# A minibinder against a bacterial ATP-binding protein

Our target is a bacterial ATP-binding protein, with this sequence: MGIVAQHVGKVIGAPPTRILSDITLDIREGEFVSLTGRSGAGKSTLLYLLSSLDKASEGTIEIEGQDVGRMSGEALSRFRNEKMGFVFQFHYLIAELNALENTLLPARKFKQQERRKAHAEKLLERFGLGDKLNRLPRQLSGGEMQRVAIARALVMEPRYVFADEPTGSLDTANGERVINILREANETSGTTVVLVTHEPEFANLAKRQIHLRDGRVV

We start from this minibinder: MRDDDDDDDDEDEYYQKLVMKLIQSIKDKFIKKFKDQISKNGSDDSLLKIILILKKMIKHMKFILNILL

Structure prediction before any mutation:
């Protein structure tokens, strides 16, 4: 299965401004897809709709056969926790928690943190942070903090990862490392990856690009 | 070391406090962006830019509340 959008539109504000028009697309399970286009073309808005962080104004979005616009808030919250990982440009780590504790945050929601601890440690080790599990965010570089955020996104072993400009605050070397982590999740675990980036070299690593212009797929 | 339900409740409350503190810091950063946008463009700013900043804040707060907590 995967993600299916049919005739999706998004309008914001008063007076209303149309951000997305008549988006019809599908993203199959196991794909690595990038959303591309100029700044202001609607890429992040579309990503938030496809991940249920925002509601469409028009049309339908189904994820794994479920119309997310009709799900209750509680059901949707559990669905996101179990099925989805999120990576943003900013890491949003909790300053008072070490790398391992930050990685385990999604697992705490339904009390899985003890069960998931070994997996969280393995993720951090794979990401070059095996000797830094007990470091606070202020003791980590920006690239290291972002890799903790990716470990956090992966700790529940989600079927989908949504990444919104995950390299936007990083130098080239750290950016490449972040993208390669997402590629490995897709290639070895079959994780569906939806990436928003304005950087062509990273967009081209996705097997498929969906290009947006003025709120429309072109 | 799963001895007591009270210990679990206290730990959950601690993590909830920390997540709410992160949410407050995000709000503060976006409020600063609002003030900066208004200052640079005056009182006749494009309402769309302000609305997009608000929407971004709400989506990131939804992430914090629904996925981290």
């Amino acid at each position: 299965m995967g993600i299916v959008a049919q005739h999706v539109g998004k309008v914001i504000g008063a007076p209303p401004t149309r951000i997305l028009s008549d988006i019809t697309l599908d993203i199959r399970e196991g794909e690595f897809v990038s959303l591309t286009g100029r700044s202001g073309a609607g890429k992040s808005t579309l990503l938030y709709l496809l991940s249920s962080l925002d509601k469409a104004s028009e049309g339908t979005i189904e994820i794994e056969g479920q119309d997310v616009g009709r799900m209750s808030g509680e059901a949707l919250s559990r669905f996101r926790n179990e099925k989805m990982g999120f990576v943003f440009q900013f890491h949003y780590l909790i300053a008072e928690l070490n790398a391992l504790e930050n990685t385990l945050l999604p697992a705490r929601k339904f009390k899985q943190q003890e069960r998931r601890k070994a997996h969280a440690e393995k993720l951090l080790e794979r990401f070059g942070l095996g000797d830094k599990l007990n470091r606070l965010p202020r003791q980590l570089s920006g690239g290291e903090m972002q890799r903790v955020a990716i470990a956090r996104a992966l700790v529940m072993e989600p079927r989908y990862v949504f990444a919104d400009e995950p390299t936007g605050s990083l130098d080239t070397a750290n950016g490449e490392r972040v993208i390669n982590i997402l590629r490995e999740a897709n290639e070895t675990s079959g994780t569906t990856v939806v990436l928003v980036t304005h950087e062509p070299e990273f967009a081209n690593l996705a097997k498929r690009q969906i290009h947006l212009r003025d709120g429309r797929v072109v | 070391m799963r001895d007591d339900d009270d210990d679990d409740d206290d730990e959950d409350e601690y993590y909830q406090k920390l997540v709410m503190k992160l949410i407050q810091s995000i709000k503060d950063k976006f409020i600063k962006k609002f003030k900066d946008q208004i200052s640079k463009n005056g009182s006749d700013d494009s309402l769309l830019k302000i609305i997009l900043i608000l929407k971004k804040m709400i989506k990131h707060m939804k992430f914090i509340l629904n996925i981290l907590l």

Plausible as they may seem, all the structures and binding effects here are predicted, not measured.

## The middle of the second helix

Round 1 changes the binder's tyrosine 15 to leucine and lysine 59 to tyrosine, and the result ranks about the same. In the first helix, Tyr15 lies against the target's Leu97, Leu105 and Arg108, while the smaller leucine reaches only Leu105. In the second helix, Tyr59 keeps the lysine's packing against the target's Tyr48 and Asp54, trading a salt bridge to Asp54 for a hydrogen bond. The starting design stays as our parent sequence, which we replace only when a variant beats it.

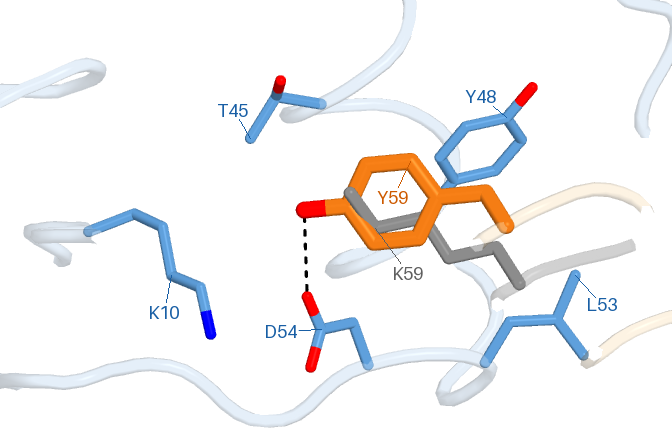
Lysine 59 to tyrosine, with the old side chain gray, the new one orange, and target residues including Tyr48 and Asp54 blue. In every panel, a dashed line is a polar contact in that particular model; the text goes by what most predictions agree on, which may be fewer bonds.

In round 2, we take lysine 21 to tyrosine, phenylalanine 63 to methionine and asparagine 66 to glutamine. Again the ranking holds level. Position 21 gives up its salt bridge to the target's Glu96. Phe63 sits among the target's aromatic Phe86, Phe88 and Tyr92, whereas the flexible methionine keeps Phe88 and turns toward Tyr48 and Leu53. Gln66 hydrogen bonds to the backbone of the target's Leu53 in place of Arg80. Gains and losses may simply cancel.

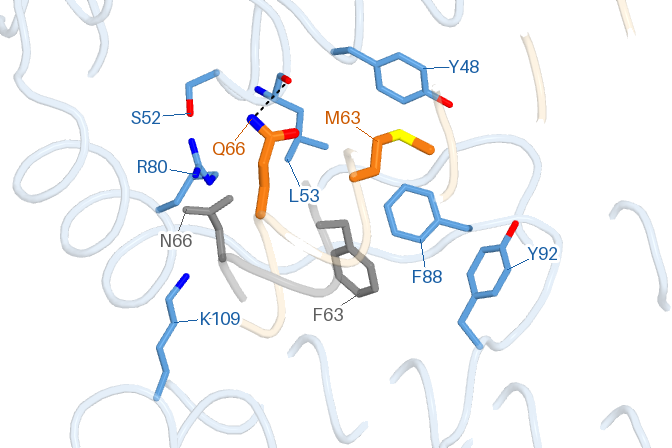
Asparagine 66 to glutamine and phenylalanine 63 to methionine, near the target's Tyr48, Leu53, Arg80 and Phe88.

## The target's loop around Ile94

Round 3 brings arginine 2 to histidine and leucine 18 to tyrosine, and gives a poorer predicted binder. Neither residue at position 2 settles against the target, so suspicion falls on position 18. The leucine nestles against the target's Ile94, Glu96 and Leu97. Tyrosine loses Leu97, and the binder's nearby Tyr15 loses the target's Leu105. Perhaps the ring is too bulky here.

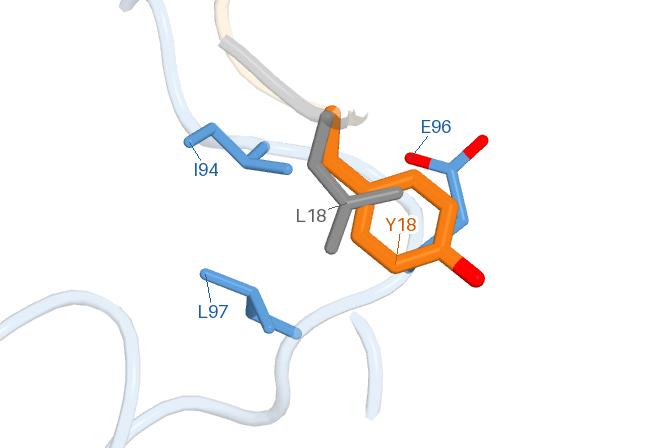
Leucine 18 to tyrosine, beside the target's Ile94, Glu96 and Leu97.

## Along the second helix

For round 4, the substitutions are leucine 52 to phenylalanine and asparagine 66 to histidine, and the design ranks much like its parent. Leu52 rests on the target's Ile12, while phenylalanine only grazes Ile19. Histidine, another polar side chain, reproduces the asparagine's hydrogen bond to the target's Arg80 and keeps the backbone bond to Lys109.

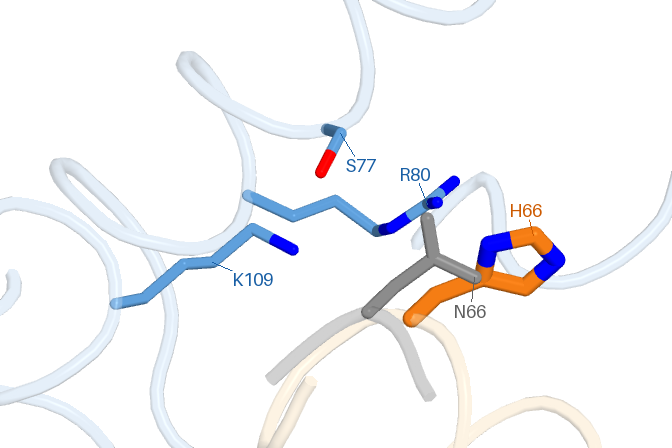
Asparagine 66 to histidine, with the target's Ser77, Arg80 and Lys109.

Round 5 changes lysine 62 to glutamate and leucine 68 to arginine. This variant ranks worse. Lys62 lies along the target's Leu53 and donates a hydrogen bond to its backbone, which a charged glutamate cannot do. Leu68 contacts the target's Leu105 and Arg152, but arginine finds no stable partner. A positive charge probably sits badly between a leucine and another arginine, though either substitution could contribute.

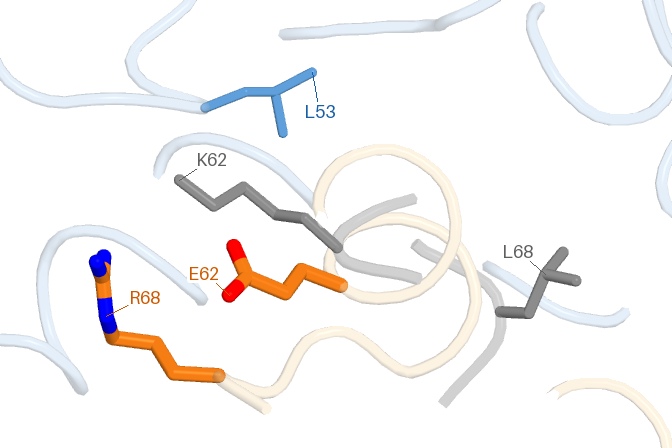
Leucine 68 to arginine and lysine 62 to glutamate near the target's Leu53, with the old binder superimposed on the new pose.

With arginine 2 to tyrosine, tyrosine 15 to isoleucine and lysine 62 to valine, round 6 is neither a better nor a poorer predicted binder. Position 2 remains out of contact. Ile15 retains only the target's Leu97, and Val62 still touches the target's Leu53 without the hydrogen bond. That bond therefore seems dispensable, which points us toward position 68, or the glutamate's charge, to explain round 5.

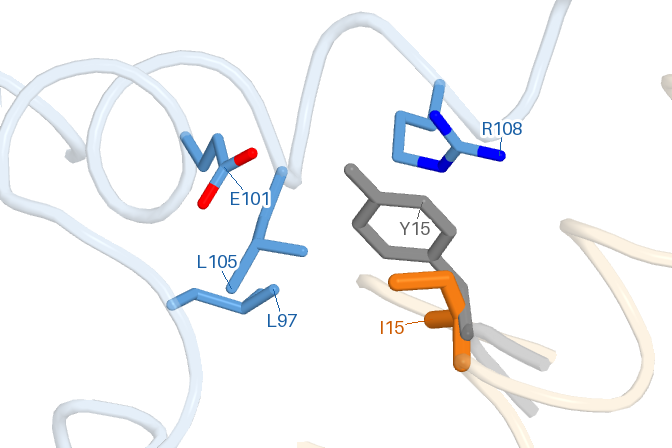
Tyrosine 15 to isoleucine, beside the target's Leu97, Leu105 and Arg108.

## The edges of the interface

Round 7 takes tyrosine 14 to leucine, leucine 47 to alanine and leucine 69 to methionine, with no real change in rank. Tyr14 merely brushes the target's Glu96, and its replacement loses even that. Position 47 has no lasting contact either way, and both residues at 69 only skim the target's Lys109. There is little here to lose.

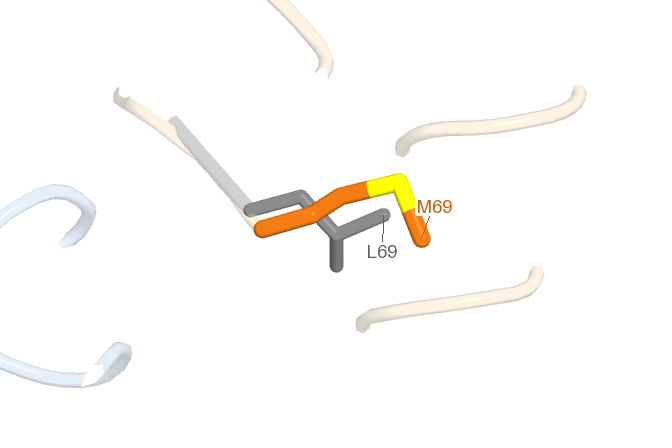
Leucine 69 to methionine, with no target residue near enough to draw.

## The first helix and the target's Tyr92

In round 8 we have aspartate 12 to phenylalanine, leucine 22 to isoleucine and lysine 29 to arginine. The design ranks far worse. In the parent, Asp12 forms salt bridges with the target's Arg108 and Lys111, Leu22 leans on its Tyr92, and Lys29 lightly touches its Phe90. The variant cannot be placed reliably, so we have no new contacts to read. Phenylalanine removes a complementary charge and isoleucine branches close to the helix backbone, and either might matter.

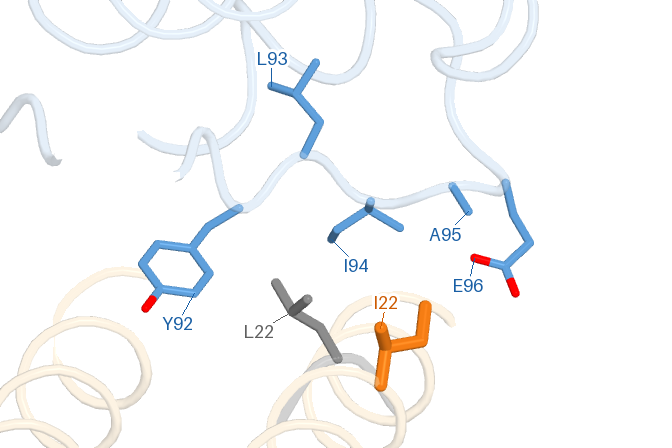
Leucine 22 to isoleucine near the target's Tyr92 and Ile94, with the variant superimposed on the earlier design's pose.

Round 9, tyrosine 15 to arginine with leucine 18 to arginine, yields a much poorer predicted binder. The original pair covers the target's hydrophobic Ile94, Leu97 and Leu105. The new pose is uncertain, but putting positive charges on that patch, next to the target's Arg108, is a plausible cause.

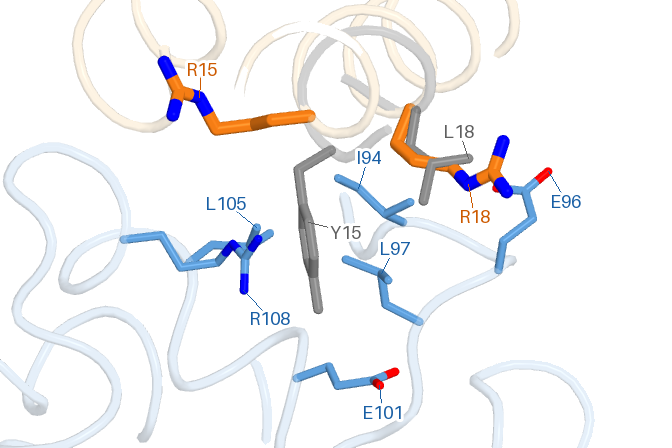
Leucine 18 to arginine and tyrosine 15 to arginine, with the target's Ile94, Leu97, Leu105 and Arg108.

Round 10 combines leucine 22 to isoleucine with isoleucine 67 to histidine, and it ranks worse. The parent's Ile67 sits against the target's Arg80 and Phe86, where a bulkier, polar ring may fit poorly. Again we have no trustworthy pose. Ile22 is shared with round 8, which makes it a suspect, but we never see it alone.

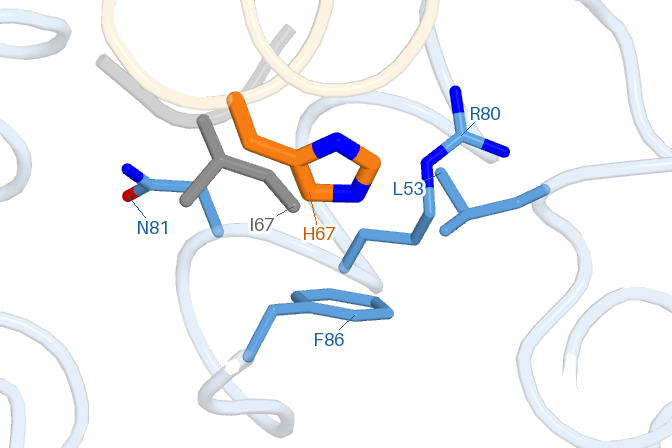
Isoleucine 67 to histidine, near the target's Arg80, Asn81 and Phe86.

## Around the target's Leu105 and Arg152

Round 11 changes tyrosine 15 to asparagine and leucine 68 to phenylalanine, and the predicted binder is poorer. Asn15 hydrogen bonds to the target's Arg108 but leaves Leu97 and Leu105. Phe68 keeps the target's Leu105 and loses Arg152. Recall that leucine and isoleucine were tolerated at 15, so that position seems to need hydrophobic bulk more than a hydrogen bond.

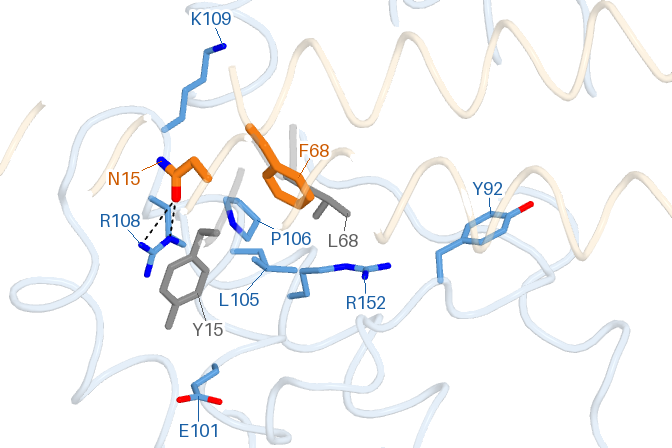
Tyrosine 15 to asparagine and leucine 68 to phenylalanine, with the target's Leu105, Arg108 and Arg152.

Round 12 changes phenylalanine 63 to tryptophan and leucine 68 to tyrosine. The variant ranks better and becomes the parent sequence. Trp63 keeps the target's Phe86, Phe88 and Tyr92, and its larger ring also reaches Leu53 and Arg152. Tyr68 holds the target's Leu105 but lacks the leucine's contact with Arg152. Fuller packing of the aromatic pocket is an attractive explanation, although we cannot separate the two substitutions.

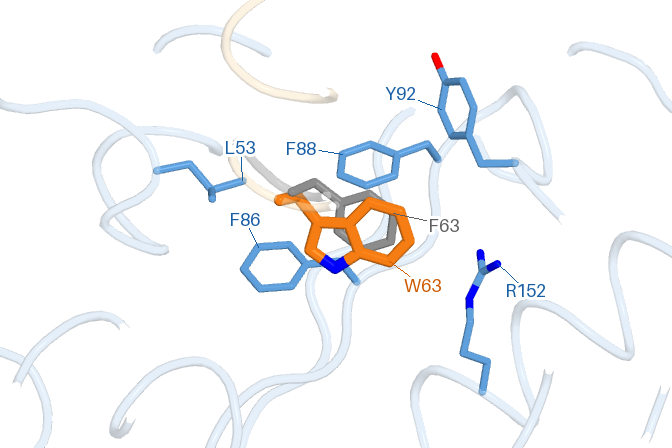
Phenylalanine 63 to tryptophan, among the target's Leu53, Phe86, Phe88, Tyr92 and Arg152.

Round 13 makes one substitution, isoleucine 67 to threonine. We get a far better predicted binder, and we carry it forward. In the current parent, Ile67 rests on the target's Pro106, and threonine does too. Elsewhere, the binder's Lys56 gains the target's Tyr48 and a salt bridge to Asp164. The binder's Asn66 exchanges hydrogen bonds to the target's Ser77 and Arg80 for a backbone bond to Asn81, and its Trp63 loses the target's Tyr92. A smaller, more polar side chain may let the helix seat differently, but the contacts do not fully explain so large a gain.

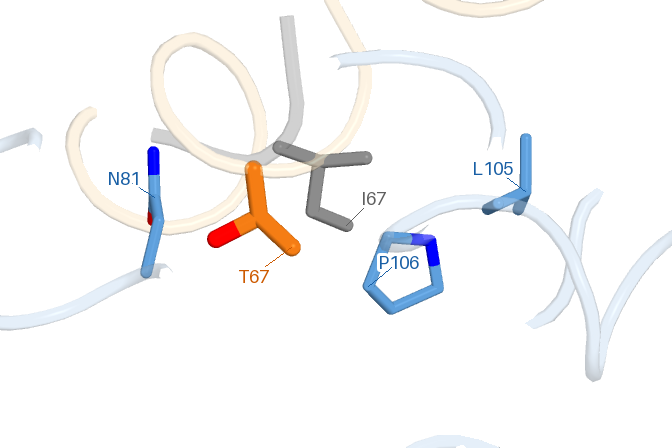
Isoleucine 67 to threonine, next to the target's Asn81, Leu105 and Pro106.

In round 14, glutamate 13 to lysine, lysine 56 to phenylalanine and tyrosine 68 to phenylalanine leave the ranking about where it was. Position 13 stays clear of the target. Phe56 gives up the salt bridge to the target's Asp164, keeps Tyr48 and adds Ser44. In this parent, Tyr68 lies against the target's Ile94, Leu105 and Arg152, hydrogen bonding to Arg152 and the Tyr92 backbone. Phenylalanine preserves the packing without those bonds.

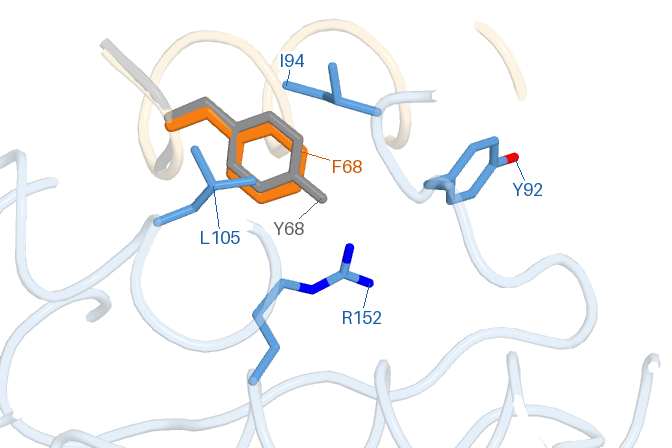
Tyrosine 68 to phenylalanine, with the target's Tyr92, Ile94, Leu105 and Arg152.

Round 15 takes aspartate 12 to glutamine, asparagine 66 to glutamine and tyrosine 68 to phenylalanine, and it ranks on a par with the parent. Gln12 loses the salt bridge to the target's Arg108. The longer Gln66 reaches the target's Ser77 and hydrogen bonds to Arg80, with its backbone bonds intact. Phe68 behaves as before, suggesting that the ring matters more than the hydroxyl.

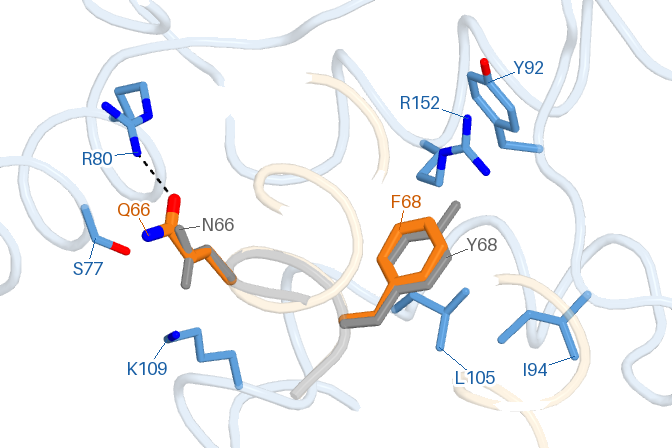
Tyrosine 68 to phenylalanine and asparagine 66 to glutamine, near the target's Ser77, Arg80, Leu105 and Arg152.

## The target's Tyr48 and Asp54

Round 16 changes isoleucine 26 to valine, lysine 55 to tyrosine and lysine 59 to methionine. It ranks better, so we keep all three. Val26 preserves the contact with the target's Tyr92. Where Lys55 touches just the target's Ile12, tyrosine also covers Thr45, Tyr48 and Asp54, and hydrogen bonds to Asp54. Met59 loses the salt bridge to that aspartate but keeps the lysine's packing and adds the target's Leu53. The binder's Lys56 also loses its salt bridge. Broader packing seems to outweigh these losses, though no single substitution can take the credit.

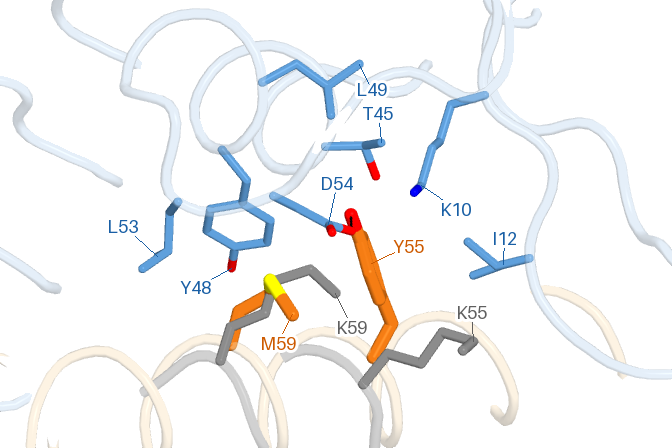
Lysine 55 to tyrosine and lysine 59 to methionine, with the target's Ile12, Tyr48, Leu53 and Asp54.

## The whole interface

Our best design comes from rounds 12, 13 and 16. It ranks far better than the start, and its interface is confidently predicted.

Here is its sequence: MRDDDDDDDDEDEYYQKLVMKLIQSVKDKFIKKFKDQISKNGSDDSLLKIILILYKMIMHMKWILNTYL

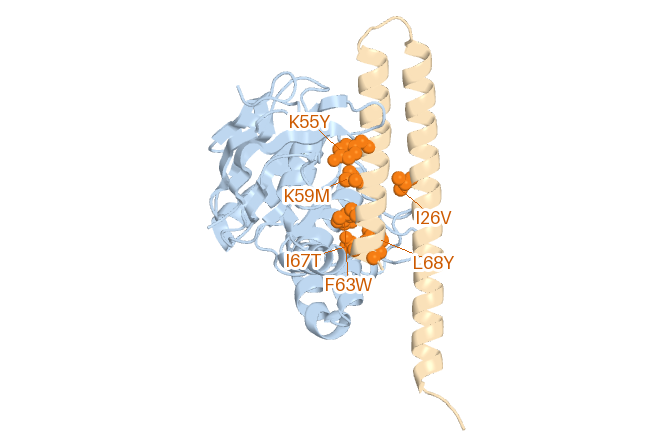
The final complex, with the target pale blue, the binder pale orange, and side chains that differ from the start as orange spheres.

So what does this target want? On the binder's second helix, the predictions favor a large aromatic at 63, in the pocket formed by the target's Phe86, Phe88 and Tyr92, and an aromatic ring at 68 against its Leu105 and Arg152. Between them, a small threonine at 67 is the one gain we can assign to a single substitution. Tyrosine at 55 and methionine at 59 are favored, together with valine at 26, and they cover the surface around the target's Tyr48 and Asp54. The binder's His60, never varied, hydrogen bonds to the target's Tyr48 and Tyr92.

On the first helix, the predictions favor a hydrophobic residue at 15 and leucines at 18 and 22, covering the target from Tyr92 to Leu105. Individual salt bridges appear easier to give up than this packing. Bearing in mind that these substitutions all came in combinations, the predictions argue against arginine at 15, 18 or 68, asparagine at 15, tyrosine at 18, isoleucine at 22, glutamate at 62 and histidine at 67.